# Designing a minibinder against a SpoIIAA-like protein

The target is a SpoIIAA-like protein from Algoriphagus.

Target sequence: MEVNYSQEKGLISYVINGEITVDDMRQLQEARNQLATISALKVLAIVTSFKGYKSFKAMKDALLGDWRMLPRLSKYAMLTDSTWLRALIFILNLLVLKSELKAFPLRDRKLADRWLE

Starting binder: SVEEEDEKEQKEAEEKIVKLAEIAYSGGKFNPPAFPVVTIRIAIEYRSVPARRAARRARARQQ

Predicted structure:
Amino acid sequence: MEVNYSQEKGLISYVINGEITVDDMRQLQEARNQLATISALKVLAIVTSFKGYKSFKAMKDALLGDWRMLPRLSKYAMLTDSTWLRALIFILNLLVLKSELKAFPLRDRKLADRWLE
Amino acid sequence: SVEEEDEKEQKEAEEKIVKLAEIAYSGGKFNPPAFPVVTIRIAIEYRSVPARRAARRARARQQ
């Protein structure tokens, strides 16, 4: 999985393409650990394809990792052409009080980058 | 304190998230549109909303 982070921007970006593995989640958690001092963390998740989780451990690690990051999360942007994923992000944003969540089509990367600023 | 209540909710939510993951993975296929962050948010909000409503209703009836 491609994972990038910027201490200066307080931003983690990653690409989901296919199945999520335990190694993918370990890489993502390492990026979160590198930004452990950031209290207003920003995330850009680029989902070109999502084929589920390769194992139960991958799913568990993903859910717990996201949950543990959540108190530090200020903004979460998801780039995806899946209308179902965008609808779920919209619904989740209505239910969440501490963070802003927004989904964008893959072509709108610059809009997502601007919204995360 | 608010911090102690938040920590208790976080720990309880993690236990529920593990159980939700067990049920979802065992019972099912993660077809699109499954994804990590939204799944966690939905699980937490769904589990807490009935309890908060019940607590509010109980207080209202005591008035």
């Amino acid at each position: 999985m491609e994972v990038n982070y910027s201490q200066e921007k307080g931003l983690i970006s990653y690409v989901i393409n296919g199945e999520i593995t335990v190694d993918d989640m370990r890489q993502l958690q390492e990026a979160r650990n590198q930004l452990a001092t950031i209290s207003a963390l920003k995330v850009l998740a680029i989902v070109t394809s999502f084929k589920g989780y390769k194992s139960f451990k991958a799913m568990k690690d993903a859910l717990l990792g996201d949950w543990r990051m959540l108190p530090r999360l200020s903004k979460y942007a998801m780039l995806t052409d899946s209308t179902w994923l965008r609808a779920l992000i919209f619904i989740l944003n209505l239910l969440v009080l501490k963070s802003e969540l927004k989904a964008f089509p893959l072509r709108d990367r610059k809009l997502a980058d601007r919204w995360l600023e | 304190s608010v911090e102690e209540e938040d920590e208790k909710e976080q720990k309880e939510a993690e236990e529920k998230i593990v159980k939700l993951a067990e049920i979802a993975y065992s019972g099912g296929k993660f077809n699109p549109p499954a994804f990590p962050v939204v799944t966690i948010r939905i699980a937490i909000e769904y589990r807490s909303v009935p309890a908060r409503r019940a607590a509010r209703r109980a207080r209202a009836r005591q008035q």

Every structure here, and every gain, loss or tie, is a computed estimate rather than a measurement.

Design 1. The swaps p.Ser1Gly + p.Arg41Ile + p.Glu45Met go into the starting binder, which has no reliable placement on the target and so no contacts to assign. The ranking stays about level, and the start remains the reference. None of the new residues settles against the target, so these added hydrophobic groups on helix 2 seem insufficient to create an interface.

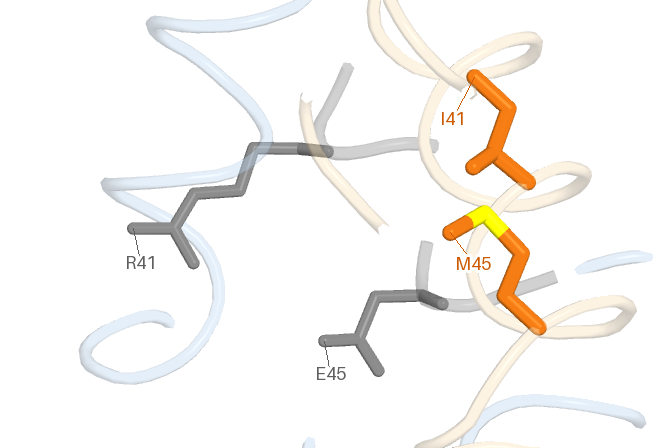
The swaps p.Arg41Ile + p.Glu45Met, with the old binder overlaid on the new pose, old side chains gray and new ones orange; target residues, blue elsewhere, are too distant to draw. Here and below, any dashes link polar atoms that lie close in one sampled model; the description keeps to bonds found in a majority of the models.

Design 2. Again from the unplaced start, p.Ile17Val + p.Pro33Phe + p.Pro36Ala trims a helix 1 side chain and replaces two helix 2 prolines. This design ranks far higher and becomes the reference. Val17 sits against target Leu63, Leu64 and Trp67, Ala36 meets target Leu88, and Phe33 finds no lasting partner. Proline lacks a backbone amide hydrogen, so removing two may steady the helix, though no swap is isolated.

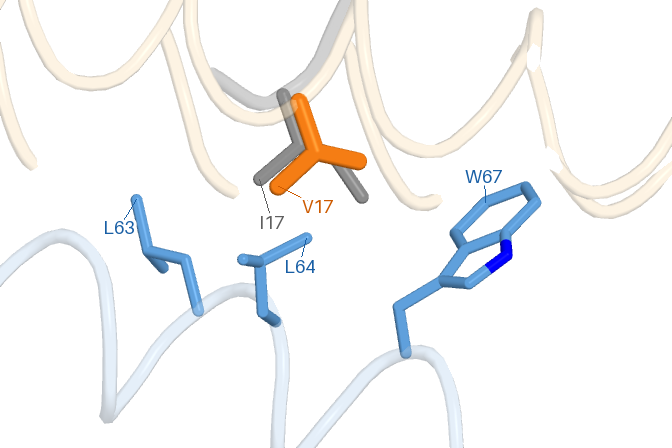
The p.Ile17Val swap beside target Leu63, Leu64 and Trp67.

Design 3. In p.Glu22Met + p.Ala36Leu + p.Tyr46Phe, the outgoing Glu22 touches target Phe56, Ala36 touches Leu88, and Tyr46 lies against Trp67, Leu70 and Pro71. The result ranks lower. Met22 and Phe46 keep those partners, but Leu36 only grazes target Trp84 and Leu88. Binder Phe35 gains Trp84, while Ile40 loses Leu88 and Arg47 loses its hydrogen bond to the target's Leu95 backbone. Helix 2 may be sitting less snugly.

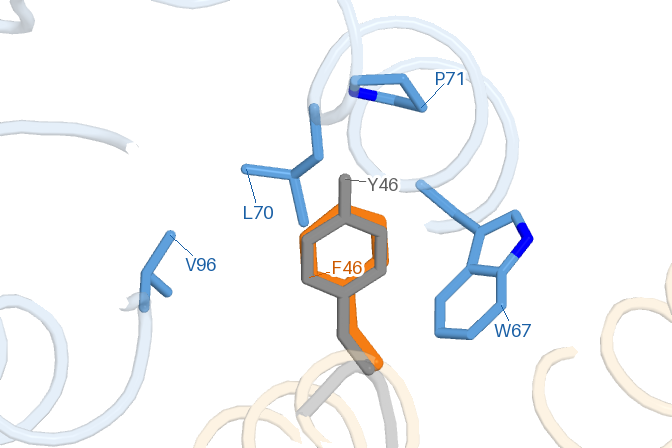
The p.Tyr46Phe swap with target Trp67, Leu70, Pro71 and Val96.

Design 4. The set p.Glu22Phe + p.Ala36Gly + p.Glu45Arg changes residues resting on target Phe56, Leu88 and Trp67, respectively. It ranks far lower, and the binder can no longer be placed reliably. Glycine could loosen helix 2 while removing the methyl group that meets Leu88, but there are no contacts to test that idea.

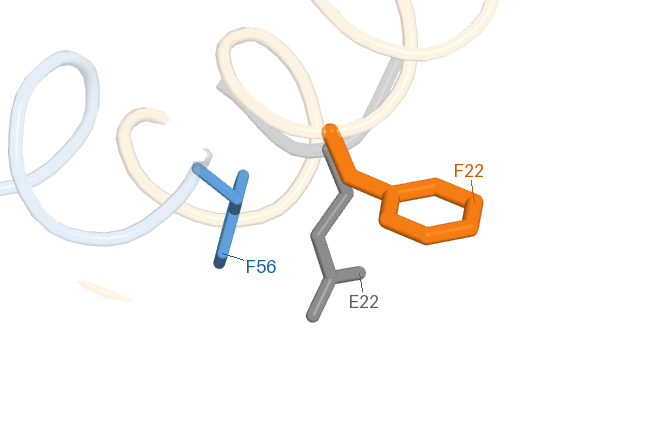
The p.Glu22Phe swap and target Phe56.

Design 5. With p.Gln10Glu + p.Phe33Glu, glutamates replace a helix 1 glutamine that brushes target Trp67 and Arg68 and a phenylalanine with no stable contact. The design ranks higher, and both swaps carry forward. Glu10 hydrogen-bonds to target Trp67, Glu33 stays free, and binder Phe35 gains target Trp84. The new bond may help, as may putting a charge where a hydrophobic ring goes unused.

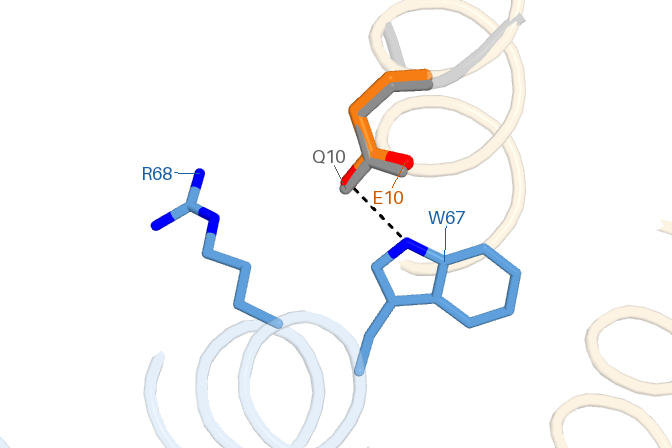
The p.Gln10Glu swap near target Trp67 and Arg68.

Design 6. Next comes p.Val17Phe + p.Pro32Met + p.Ile40Met. Val17 contacts target Leu63, Leu64 and Trp67, Pro32 contacts Trp84, and Ile40 contacts Leu88 and Ile91. This ranks far lower than the reference. Phe17 keeps only Trp67, Met32 adds target Phe50, and Met40 trades Leu88 for Leu95. Despite some gains along helix 1, binder Phe35 loses Trp84 and Val49 loses Trp67, suggesting that the reshaped side chains disturb a close fit.

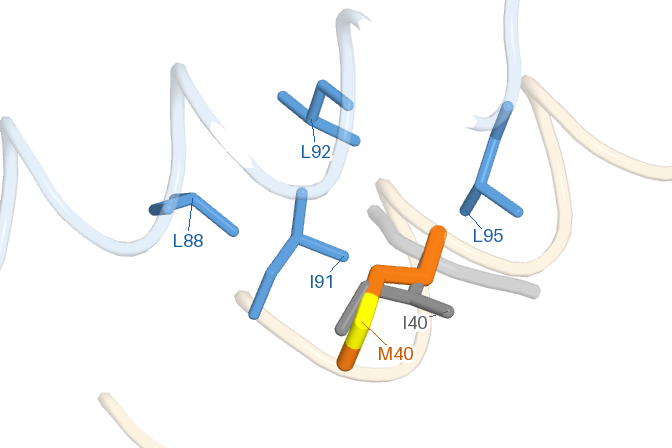
The p.Ile40Met swap among target Leu88, Ile91, Leu92 and Leu95.

Design 7. The swaps are p.Phe30Glu + p.Glu45Leu + p.Arg47Tyr. Loop residue Phe30 covers target Phe50 through Tyr53 and Trp84, Glu45 touches Trp67, and Arg47 meets Leu97 and bonds to the Leu95 backbone. The ranking ends up far lower. Leu45 and Tyr47 retain the packing, but that bond disappears and Glu30 merely skims target Lys51. Binder Tyr25 and Phe35 also lose contacts, though Lys29 gains a salt bridge to target Glu19. Losing the loop's ring and losing arginine's bond are both plausible causes.

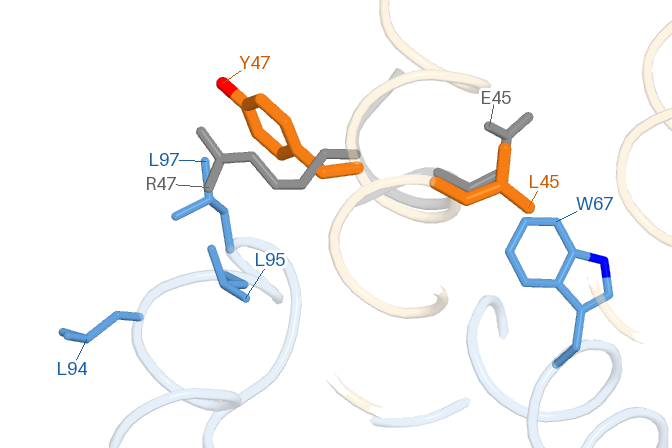
The swaps p.Arg47Tyr + p.Glu45Leu with target Trp67, Leu94, Leu95 and Leu97.

Design 8. The pair p.Glu22Asp + p.Ile44Leu alters residues lying on target Phe56 and Leu95, respectively. The rank hardly moves, and the reference stands. Each replacement keeps its partner, probably because charge at one site and hydrophobic character at the other are little disturbed.

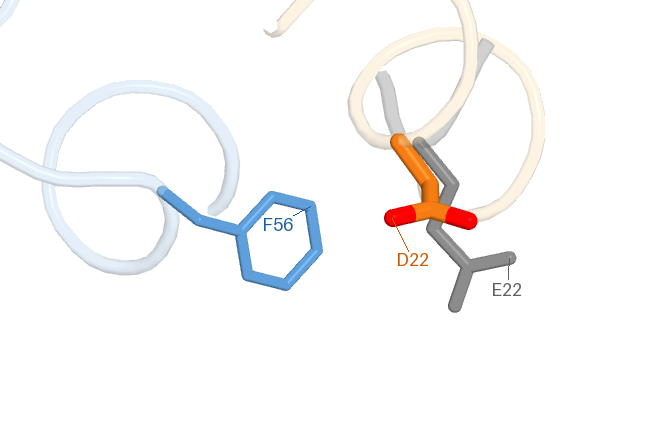
The p.Glu22Asp swap beside target Phe56.

Design 9. Both swaps in p.Glu14Thr + p.Tyr25Leu fall on helix 1. Glu14 touches target Leu64 and forms a salt bridge with Arg68. Tyr25 bonds to the target backbone from Tyr53 to Ser55 and leans on Tyr53, Ser55, Phe56 and Met59. This design ranks far lower. Thr14 scarcely reaches the target, while Leu25 keeps Phe56 and Met59 without the hydrogen bonds. The lost salt bridge is a plausible cause, although this pair cannot separate the two effects.

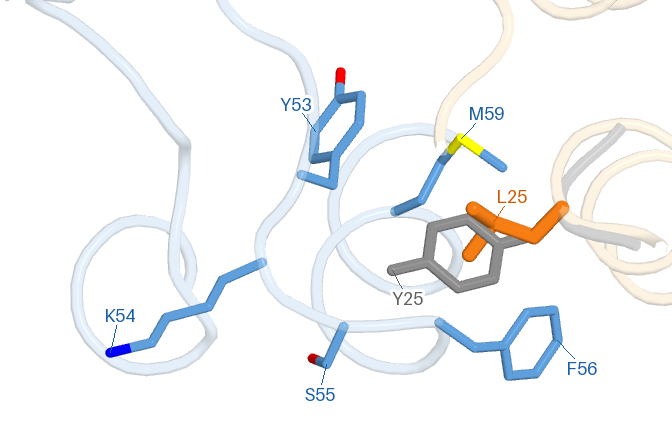
The p.Tyr25Leu swap with target Tyr53 through Phe56 and Met59.

Design 10. In p.Lys19Glu + p.Pro50Val, neither outgoing residue has a consistent target partner. The pair ranks higher and becomes the reference. Val50 now rests on target Leu97, while binder Glu19 stays off the interface. The added hydrophobic contact and a more regular helix 2 could explain the gain, though the charge reversal may contribute.

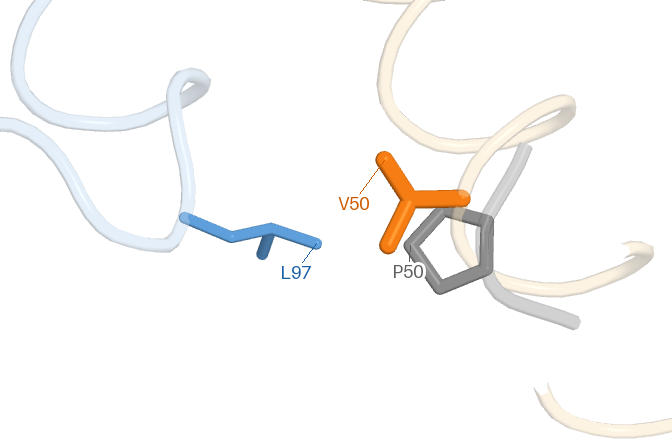
The p.Pro50Val swap and target Leu97.

Design 11. Two aromatics grow in p.Phe30Tyr + p.Phe35Trp. Phe30 lies on target Phe50, Gly52 and Tyr53, and Phe35 on Phe50, Tyr53, Met59 and Trp84. The design roughly ties with the reference and is not kept. Tyr30 contacts target Phe50 and Lys51. Trp35 gives up Met59, adds target Leu85 and Leu88, and hydrogen-bonds to Tyr53. This patch appears to accept larger rings without rewarding them.

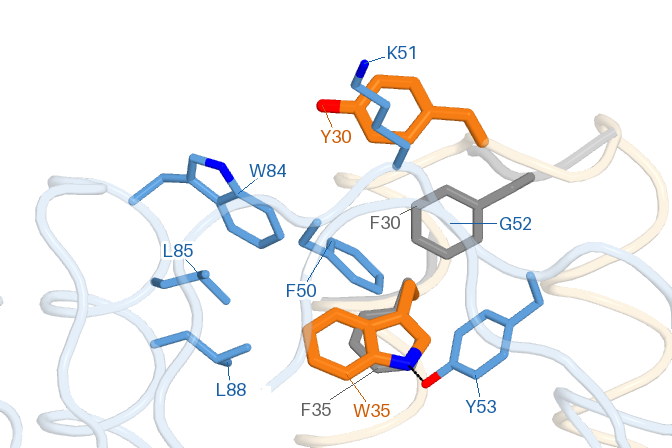
The swaps p.Phe35Trp + p.Phe30Tyr with target Phe50 through Tyr53, Trp84, Leu85 and Leu88.

Design 12. Of the residues changed by p.Lys16Leu + p.Val17Ile + p.Gln62Arg, only Val17 engages the target, at Leu63, Leu64 and Trp67. The ranking is essentially unchanged, so the reference stays. Ile17 keeps the same partners, and the other two remain unengaged. Since the original isoleucine serves about as well, the gain in design 2 probably comes from the proline replacements.

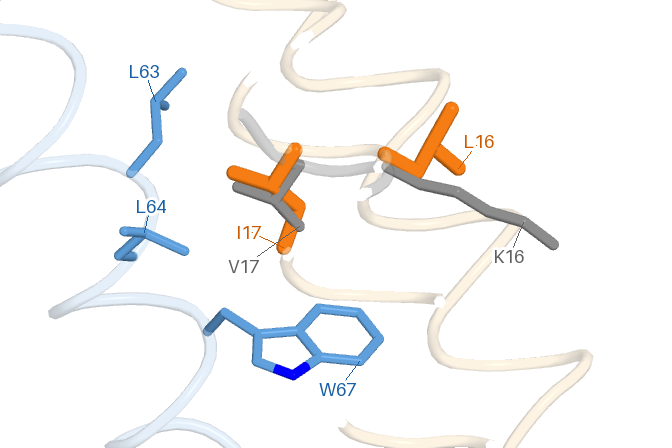
The swaps p.Val17Ile + p.Lys16Leu with target Leu63, Leu64 and Trp67.

Design 13. Here the swaps are p.Glu14Trp + p.Tyr25Ile + p.Ile42Ala. Glu14 pairs with target Arg68 and touches Leu64 and Trp67. Tyr25 bonds to the target's Tyr53 backbone and contacts Ser55, Phe56 and Met59, while Ile42 sits on target Leu63 and Trp67. The combination ranks far lower. Trp14 finds hydrophobic partners but no salt bridge, Ile25 keeps only the packing, Ala42 hardly reaches Trp67, and binder Val17 loses its contacts. Disruption around target Trp67 and Arg68 is the likely cost.

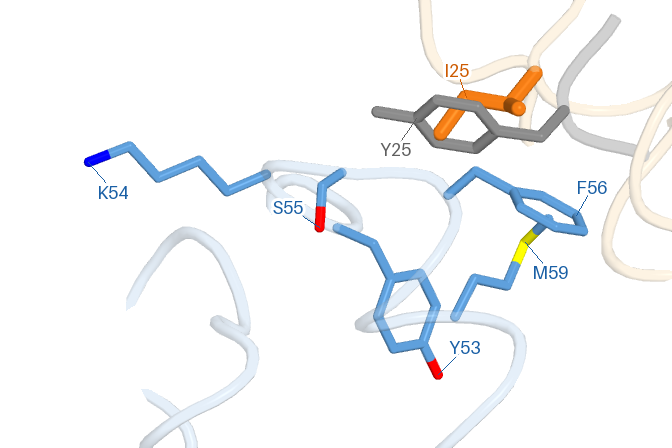
The p.Tyr25Ile swap with target Tyr53 through Phe56 and Met59.

Design 14. Before p.Val18Thr + p.Ala36Ile, Val18 touches target Lys60 and Leu64, and Ala36 touches Leu88. The design ranks about level and is set aside. Thr18 keeps only Lys60, Ile36 adds target Trp84, and binder Phe35 gains Leu88. Position 36 seems to have room, so bulk alone is unlikely to explain design 3.

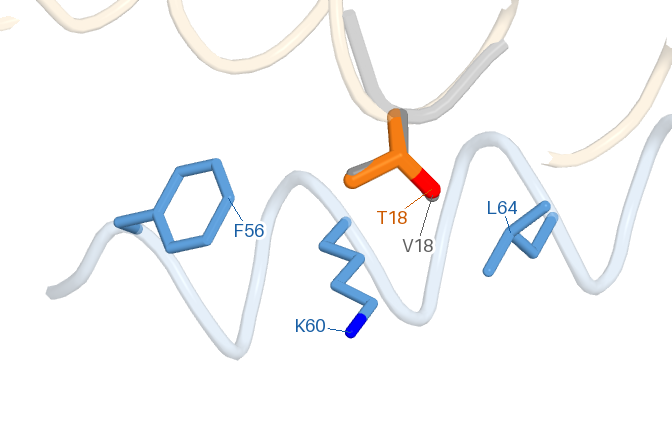
The p.Val18Thr swap near target Phe56, Lys60 and Leu64.

Design 15. The swaps p.Ala24Pro + p.Val49Met replace a helix 1 contact with target Met59 and a helix 2 contact with target Trp67. This one ranks lower. Both contacts persist, but binder Tyr25 loses Met59, and Arg47 loses its packing on target Leu95 while gaining a bond to the Leu94 backbone. Proline may distort helix 1, although methionine could share the blame.

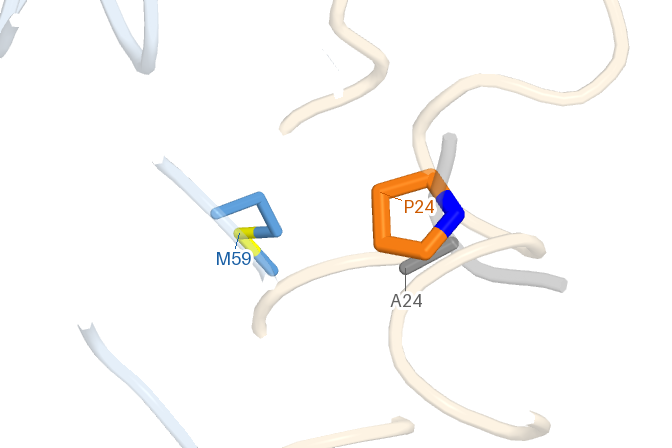
The p.Ala24Pro swap beside target Met59.

Design 16. In p.Val18Glu + p.Ser48Gln, the valine lies against target Lys60 and Leu64, and the serine has no regular partner. No real change in rank follows, and the reference holds. Glu18 keeps both contacts, presumably through its methylene groups, while Gln48 stays free. Position 18 behaves like an interface edge, where a charge can remain solvated.

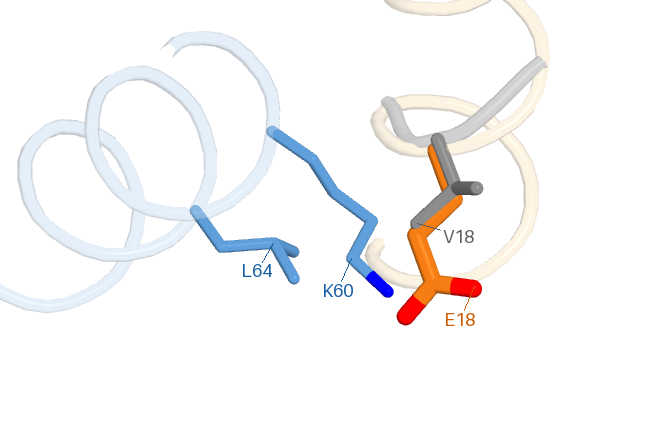
The p.Val18Glu swap with target Lys60 and Leu64.

Design 17. The pair p.Tyr25Thr + p.Phe35Ile removes two rings. Tyr25 holds the target's Tyr53 backbone, Ser55, Phe56 and Met59, and Phe35 contacts target Phe50, Tyr53, Met59 and Trp84. The design ranks about the same and is not adopted. Thr25 retains Phe56 and Met59, and Ile35 loses only Trp84. Binder Ala21 gains target Met59 and Lys60, perhaps offsetting losses elsewhere. Neither ring looks essential, which points toward binder Glu14 in design 9.

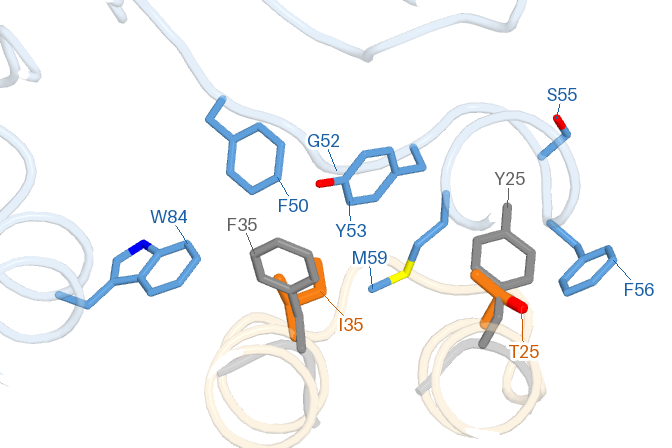
The swaps p.Phe35Ile + p.Tyr25Thr with target residues including Phe50, Tyr53, Phe56, Met59 and Trp84.

Design 18. On helix 2, p.Ile40Thr + p.Glu45Tyr changes an isoleucine touching target Leu88 and Ile91 and a glutamate touching target Trp67. The outcome is a near tie, leaving the reference in place. Thr40 makes only glancing contacts, Tyr45 keeps Trp67, and binder Tyr46 loses target Pro71. Close packing at position 40 may be dispensable, unless the new tyrosine compensates.

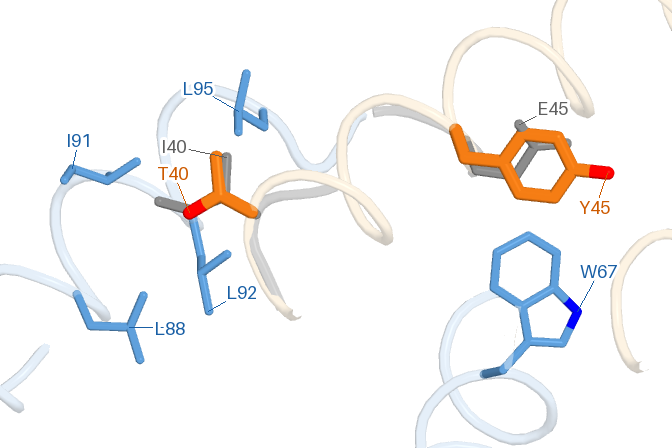
The swaps p.Ile40Thr + p.Glu45Tyr with target Trp67, Leu88, Ile91, Leu92 and Leu95.

Design 19. The set p.Glu22Lys + p.Tyr25Gly + p.Ile42Leu affects Glu22 on target Phe56, Tyr25 on Tyr53, Ser55, Phe56 and Met59, and Ile42 on Leu63 and Trp67. It ranks on a par with the reference, which is retained. Lys22 keeps Phe56, Gly25 just grazes Met59, Leu42 keeps only Leu63, and binder Phe35 loses Met59. The contacts do not explain why so much lost packing costs so little.

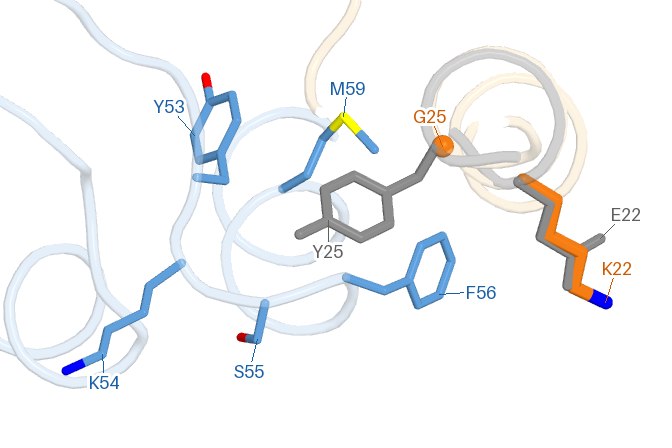
The swaps p.Tyr25Gly + p.Glu22Lys with target Tyr53 through Phe56 and Met59.

The best overall is design 10, which ranks far higher than the start and has a confidently predicted interface. It carries p.Gln10Glu + p.Ile17Val + p.Lys19Glu + p.Pro33Glu + p.Pro36Ala + p.Pro50Val.

Final binder: SVEEEDEKEEKEAEEKVVELAEIAYSGGKFNPEAFAVVTIRIAIEYRSVVARRAARRARARQQ

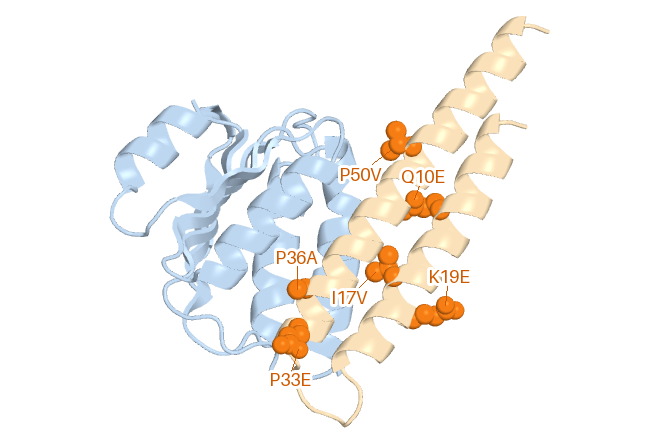
The final complex, with the target pale blue, the binder pale orange and side chains that differ from the start as orange spheres.

The predictions favor two well-formed helices covering the target's hydrophobic surface around Leu63, Leu64 and Trp67, and from Trp84 to Leu97. On binder helix 1, they favor Glu10 to hydrogen-bond with target Trp67, Glu14 to pair with target Arg68, and valine or isoleucine at 17. The binder loop appears to want an aromatic ring at 30, against target Phe50. Helix 2 does well with hydrophobic side chains at 35, 36, 42 and 50, Tyr46 on target Trp67, Leu70 and Pro71, and Arg47 reaching the target's Leu95 backbone. Binder positions 18 and 22 accept varied chemistry, as does 25 despite its extensive contacts.

The modelled results argue against prolines at binder positions 24, 33, 36 and 50, glycine at 36, a large ring at 17, a charge at 30, alanine at 42 and loss of Glu14. Because every design combines swaps, each of these preferences remains an inference.